# Side-chain changes in a nanobody directed at a Bacillaceae sigma subunit

A binder at this site has to cover greasy side chains while accommodating the charges that surround them. The target is an RNA polymerase sigma subunit from Bacillaceae, or possibly one domain of it, and the site is a largely helical surface where tryptophan, phenylalanine and leucine lie among arginines, with an acidic patch alongside. Burying the nonpolar groups generally helps binding, whereas taking a charge out of water is costly unless it finds a partner.

Target sequence: MDKIEWKEWLERMVAGDQKAFQHIYELTSKDVFRTVSFLIEDQHDVDDIVNGVYIRMWKSIAKYDPQRPFSFWLHSLVVHEIQDWRRKLWRRFRILEKNKEFWQDQFYKTDEEVLHKETRSELLELVKTLSYKHREVIIMRYFHEYSLEEIGLLVGIPIGTVKSRLHTAHRQLRKEMGKLPVEEGEKINGF

Starting nanobody (VHH) sequence: QVQLQESGGGLVQAGGSLRLSCAASGTNLRFDIMGWYRQAPGKERELVAGIDLSGETEYADSVKSRFTISRDNAKNTVYLQMNSLKPEDTAVYYCAALGVKGDPSFYWGQGTQVTVSS

A model of the two together, with the target as the first chain:
């Protein structure tokens, strides 16, 4: 466990200290990146979403309640950023006729597939069999170990909905585990 | 240079069913959303259904419960199962695809006619 005094770093960040921001980024970015990577299917979008999370953090850090875990608040920013990203995506799709300039854009992406070193794992492949809403609750429950009540707050859904989504996700994961290649000496815990 | 090719349209009696397919060909075939629009004579083109990479769907209210969209990412193909067809469903159906972030191109198919007779 890191004995970093979060309160001091957070207060410096509220005051506009970019060194404090960089320090918090370094401590949290691996977790944020992995969380987004589990939730988002296309890895080309992951970096933009992660950047959006940290922009949101910088702009809203004064709203953080220091009596609550910072990681919970940061994960709520992840959920909110993904919700906004999905909302924008569907808005663009619904208004294709009104936005004809998109069809004339000559954006050729120069994606670098080596921007992140995420290794595809058996766990990632299994989680990919879930729809987003089921994947979201599974990640929050088992990767981040949040309670059902905490997941409801994070995602913005009733606890009964959290329970039903977890039930459905378990059924799907159990079905897919029967298909999963077995490596000697390695087992997938809790699934 | 992405091309979308629809198939499965035709003439059908009211209450009948059709299955539309749209296959994408070309290079770098990655789409955040694939779906269907339709345009009846003298009307504006309207969204029918869409499905994103995560399998989440949206439907026009007029087709909910009767139409089902699905997607085969390995084949870059989207399907529209159209059940309980009504004369009001008569239209040219266009496949549409939204490219991934960093390639904001929207792609259209040439359209396939669906005619529902009473």

All structures and binding effects described here were computed, and none has been tested by experiment. Residues are numbered sequentially along each chain, without an antibody numbering scheme.

In the starting model, the binder's Ile33, Tyr37, Leu47, Ala96 and Leu98 gathered around target Phe93. Binder Arg30, Asp52 and Glu58 formed salt bridges with target Asp42, Arg86 and Arg94, respectively. Each step was compared with the baseline, the best design up to that point.

## 1. Leu98 to Asn

Changing binder Leu98 to Asn in CDR3 left predicted affinity about the same. Leucine had rested against target Leu89, Arg92 and Phe93, and the polar asparagine retained only Phe93. Elsewhere, binder Glu56 gained hydrogen bonds to target Ser131 and the Tyr132 backbone, while binder Asp52 lost its bond to target Trp90. Gains and losses may have offset each other. The baseline kept leucine.

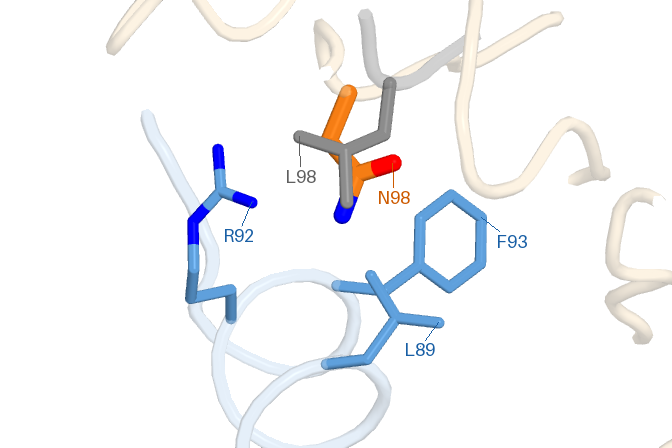
Binder Leu98 to Asn beside target Leu89, Arg92 and Phe93, with the old side chain gray, the new one orange and target residues blue, as in all close-ups. These views use one predicted model apiece and draw its polar contacts as dashes; a bond that most other predictions lack is treated as absent in the text.

## 2. Ser54 to Thr

Replacing binder Ser54 with Thr in CDR2 was computed to be unfavorable. Both residues lay against target Tyr132, so the added methyl group found no new partner. Branching close to the backbone may suit this part of the loop poorly, although the contacts did not reveal a cause. Serine stayed.

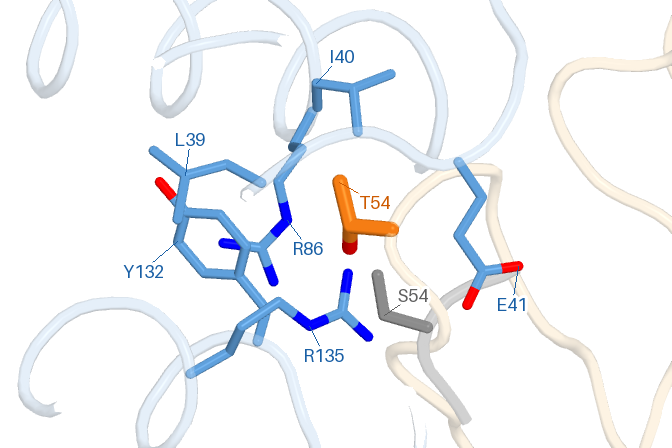
Binder Ser54 to Thr, with target Glu41, Arg86, Tyr132 and Arg135 among the residues drawn.

## 3. Glu56 to Asp

With binder Glu56 changed to Asp, the design was comparable to the baseline by the score. The CDR2 glutamate had only grazed target Arg86, Trp90 and the stretch from Ser131 to Lys133. The shorter aspartate formed a salt bridge with Arg86. That arginine already had a partner in binder Asp52, which may be why another acid added little. The change was not retained.

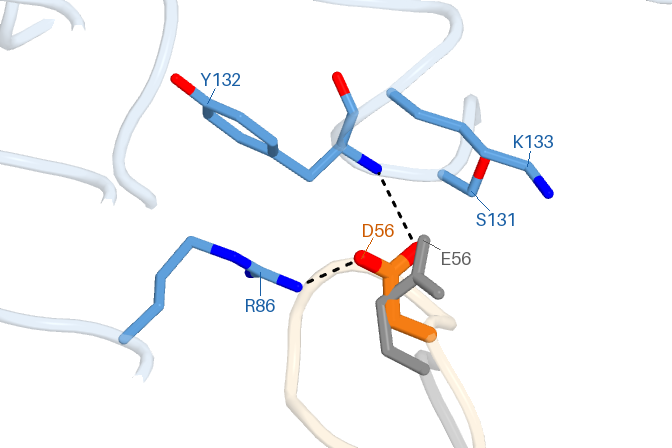
Binder Glu56 to Asp near target Arg86, Ser131, Tyr132 and Lys133.

## 4. Ile33 to Gly and Glu56 to Asp

Predicted affinity fell sharply when binder Ile33 to Gly was combined with Glu56 to Asp. Ile33, in CDR1, had nestled against target Leu89, Trp90 and Phe93, and the variant could not be placed reliably on the target. Since Asp56 alone had been neutral, the likely cause was glycine, which removed the side chain covering this hydrophobic patch. The pair was discarded.

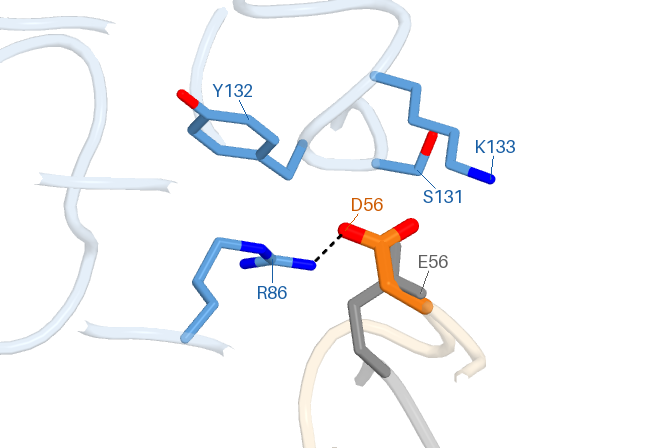
The Glu56 to Asp change in the binder, with target Arg86, Ser131, Tyr132 and Lys133.

## 5. Leu98 to Tyr and Asp103 to Phe

The CDR3 pair of binder Leu98 to Tyr and Asp103 to Phe was far inferior by the score. Leu98 had sat against target Leu89, Arg92 and Phe93, whereas Asp103 had merely brushed target Lys109. No dependable binding geometry emerged. The bulky rings might have crowded the interface or reshaped the loop, but this step could not separate their effects, and neither was kept.

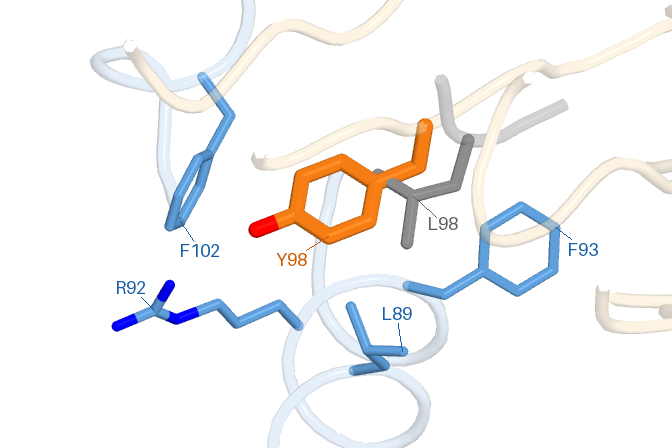
The Leu98 to Tyr change in the binder, with target Leu89, Arg92, Phe93 and Phe102.

## 6. Ile33 to Trp

Binder Ile33 to Trp was computed to be strongly unfavorable. The isoleucine's fit against target Leu89, Trp90 and Phe93 gave way to a complex too uncertain to interpret. Tryptophan is also hydrophobic, but its indole is probably too large for this space. Together with step 4, this suggested a need for a nonpolar side chain of moderate size, and isoleucine remained.

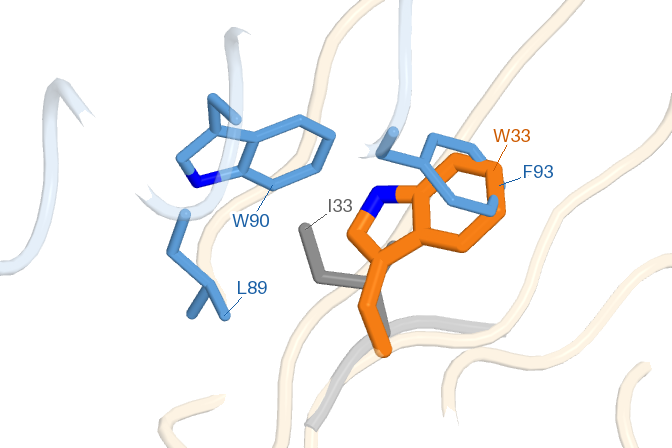
Binder Ile33 to Trp, with the variant laid onto the earlier design's pose beside target Leu89, Trp90 and Phe93.

## 7. Asp52 to Trp

Changing binder Asp52 to Trp in CDR2 caused a large fall in predicted affinity. Aspartate had formed a salt bridge with target Arg86 and had both touched and hydrogen-bonded to target Trp90. The variant had no well-defined bound position. An indole cannot replace the negative charge or accept hydrogen bonds as a carboxylate does, and its bulk may have added to the penalty. Aspartate was retained.

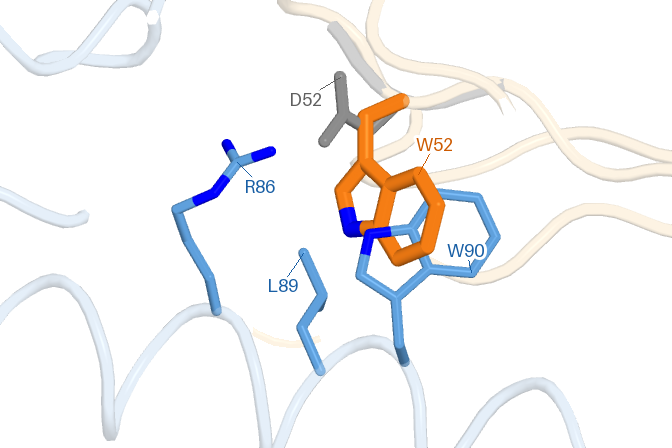
Binder Asp52 to Trp, with the variant superimposed on the earlier design's pose near target Arg86, Leu89 and Trp90.

## 8. Glu56 to Gln

Predicted affinity rose with binder Glu56 to Gln. Like glutamate, glutamine made only glancing contact with target Arg86 and Trp90, and it no longer reached Ser131 to Lys133. Nearby, binder Ser54 gained a hydrogen bond to Arg86. Binder Asp32 met target Trp85 and lost its repulsive approach to target Asp42, while binder Leu98 lost contact with target Arg92. Removing a charge while keeping the side chain's length may have helped indirectly, by letting neighboring residues settle. This design became the baseline.

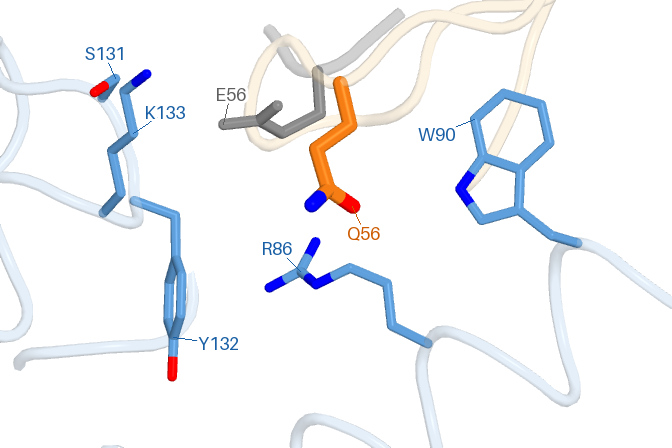
Binder Glu56 to Gln, with target Arg86, Trp90, Ser131, Tyr132 and Lys133.

## 9. Gln56 to Gly

Binder Gln56 to Gly was inferior to the new baseline by the score. Either residue only skimmed target Arg86 and Trp90. Binder Leu98 regained target Arg92, but binder Asp32 lost target Trp85. Lack of charge was evidently not sufficient at position 56, perhaps because glycine also loosened the loop. Glutamine stayed.

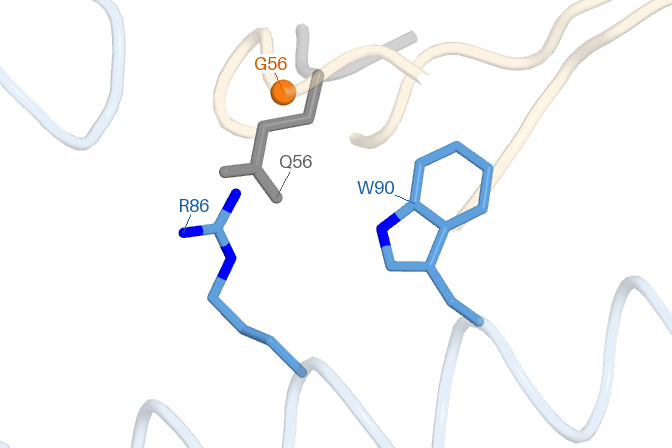
Binder Gln56 to Gly next to target Arg86 and Trp90.

## 10. Ser105 to Gly

Changing binder Ser105 to Gly in CDR3 was computed to be unfavorable. Serine had lightly touched target Trp103, Gln104 and Phe107, and glycine made no persistent contact, although binder Leu98 again reached target Arg92. Such faint contacts hardly explained the loss, so greater loop flexibility may have contributed. The baseline kept serine.

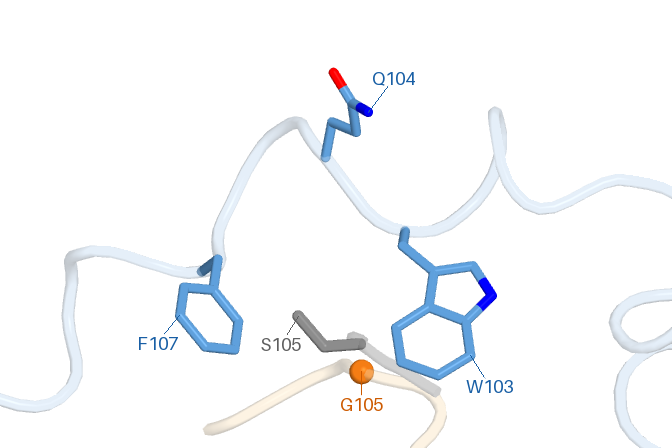
Binder Ser105 to Gly near target Trp103, Gln104 and Phe107.

## 11. Leu98 to Tyr

Predicted affinity fell when binder Leu98 to Tyr was made alone. In this baseline, leucine contacted target Leu89, Phe93 and Trp103. Tyrosine kept Leu89 and Phe93 and exchanged Trp103 for Arg92, to which it also hydrogen-bonded, while binder Asp32 lost target Trp85. The new bond apparently did not repay the cost of accommodating a large ring. Tyrosine may therefore have contributed to the result of step 5, though that baseline differed. Leucine was kept.

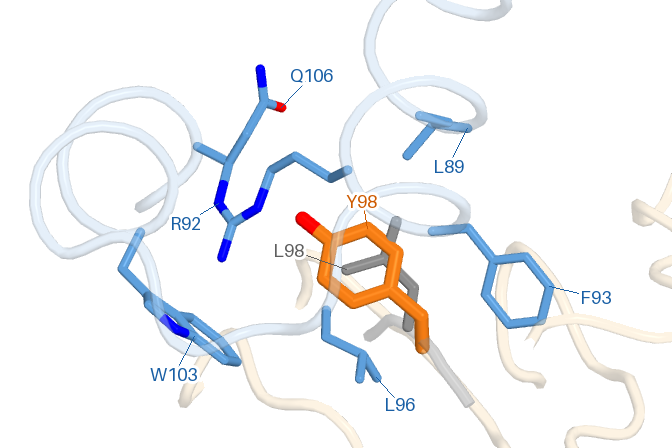
Binder Leu98 to Tyr among target Leu89, Arg92, Phe93, Leu96, Trp103 and Gln106.

## 12. Gly50 to Leu and Leu53 to His

Together, binder Gly50 to Leu and Leu53 to His were computed to be highly unfavorable. These CDR2 positions had faced different surfaces, with Gly50 just reaching target Trp90 and Phe93 and Leu53 leaning on target Glu41. Modeling gave no trustworthy arrangement for the variant. Leucine may have lacked room beside the aromatic rings, or histidine may have fitted poorly near Glu41. Neither change was isolated or retained.

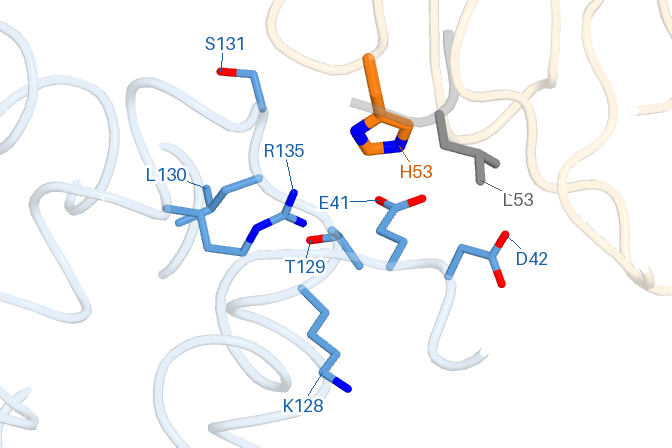
The Leu53 to His change in the binder, with target Glu41, Asp42, Lys128 to Ser131 and Arg135.

## 13. Ser54 to Pro and Val100 to Ala

Combining binder Ser54 to Pro with Val100 to Ala gave a design much inferior by the score. Proline lay against target Glu41 and Tyr132 but gave up serine's hydrogen bond to target Arg86. In CDR3, valine had grazed target Asp42 and Asp45, and alanine grazed only Asp42. Binder Arg30 gained a hydrogen bond to target His44, but binder Asp32 left target Trp85 and again approached the like charge of Asp42. Proline's rigid backbone was a plausible cause, though alanine could have shared responsibility. The baseline was unchanged.

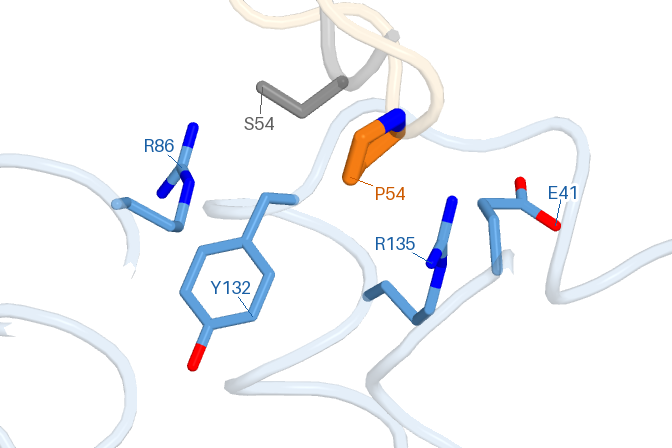
The Ser54 to Pro change in the binder, with target Glu41, Arg86, Tyr132 and Arg135.

## 14. Val100 to Thr

Binder Val100 to Thr was computed to be favorable. Where valine had hardly reached target Asp42 and Asp45, threonine settled against both. The residues have similar shapes, but a hydroxyl probably suits this acidic patch better than a methyl group, even though no hydrogen bond from it was identified. Binder Leu47 also gained a backbone hydrogen bond to target Glu97, and binder Phe106 met target Phe102. Thr100 joined Gln56 in the baseline.

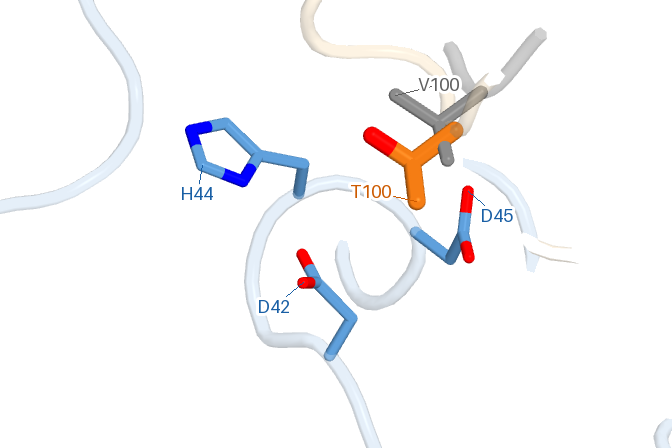
Binder Val100 to Thr beside target Asp42, His44 and Asp45.

## 15. Ser54 to Gly and Phe106 to Asp

With binder Ser54 to Gly and Phe106 to Asp, predicted affinity rose. Serine's hydrogen bond to target Arg86 was replaced by bonds from the glycine backbone to target Glu41 and to the backbone of Tyr132. In CDR3, phenylalanine had contacted target Phe93, Leu96 and Phe102, of which aspartate kept only Leu96. Framework Tyr37 gained a hydrogen bond to the target Arg94 backbone, and both it and binder Leu98 met Leu96, while binder Arg30 lost its bonds to Glu41 and Asp42.

Glycine may have let CDR2 approach more closely, consistent with the results for threonine and proline, while the smaller Asp106 may have made room around Leu96. Both changes were carried forward, and their individual contributions remained unresolved.

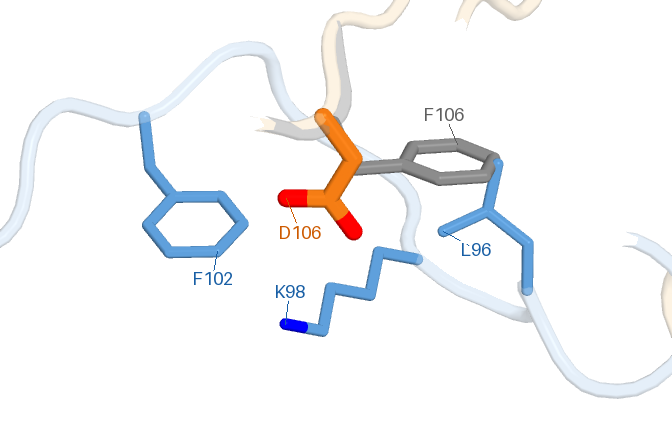
The Phe106 to Asp change, with the old binder laid onto the new pose near target Leu96, Lys98 and Phe102.

## The final design and what the target favors

The best design overall carried Ser54 to Gly, Glu56 to Gln, Val100 to Thr and Phe106 to Asp. It was far superior to the start by the score, and its interface was predicted with confidence.

Final nanobody sequence: QVQLQESGGGLVQAGGSLRLSCAASGTNLRFDIMGWYRQAPGKERELVAGIDLGGQTEYADSVKSRFTISRDNAKNTVYLQMNSLKPEDTAVYYCAALGTKGDPSDYWGQGTQVTVSS

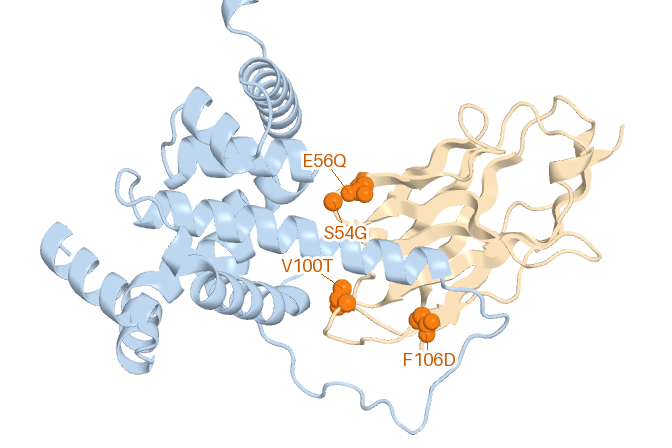
The whole final complex, with the target pale blue, the binder pale orange and side chains that differ from the start as orange spheres.

The predictions favor a compact hydrophobic center over target Leu89, Trp90 and Phe93, with a medium-sized aliphatic residue at binder position 33. Position 98 accepted leucine or asparagine. Beside this center, they favor aspartate at binder position 52, paired with target Arg86 and Trp90. The final model also relied on binder Tyr37 bonding to the target backbone and on salt bridges from binder Glu58 to target Arg94 and binder Lys101 to target Asp48, although these positions were never varied.

Around the edge, the predictions favor neutral polar side chains, with glutamine at binder position 56 and threonine at 100, facing the target's acidic patch. Glycine at 54 and aspartate at 106 are supported only as a pair. The models argue against large aromatics at binder positions 33, 52 and 98, threonine and possibly proline at 54, and glycine at 56, 105 and probably 33. An added salt bridge or hydrogen bond did not by itself ensure higher predicted affinity at this site.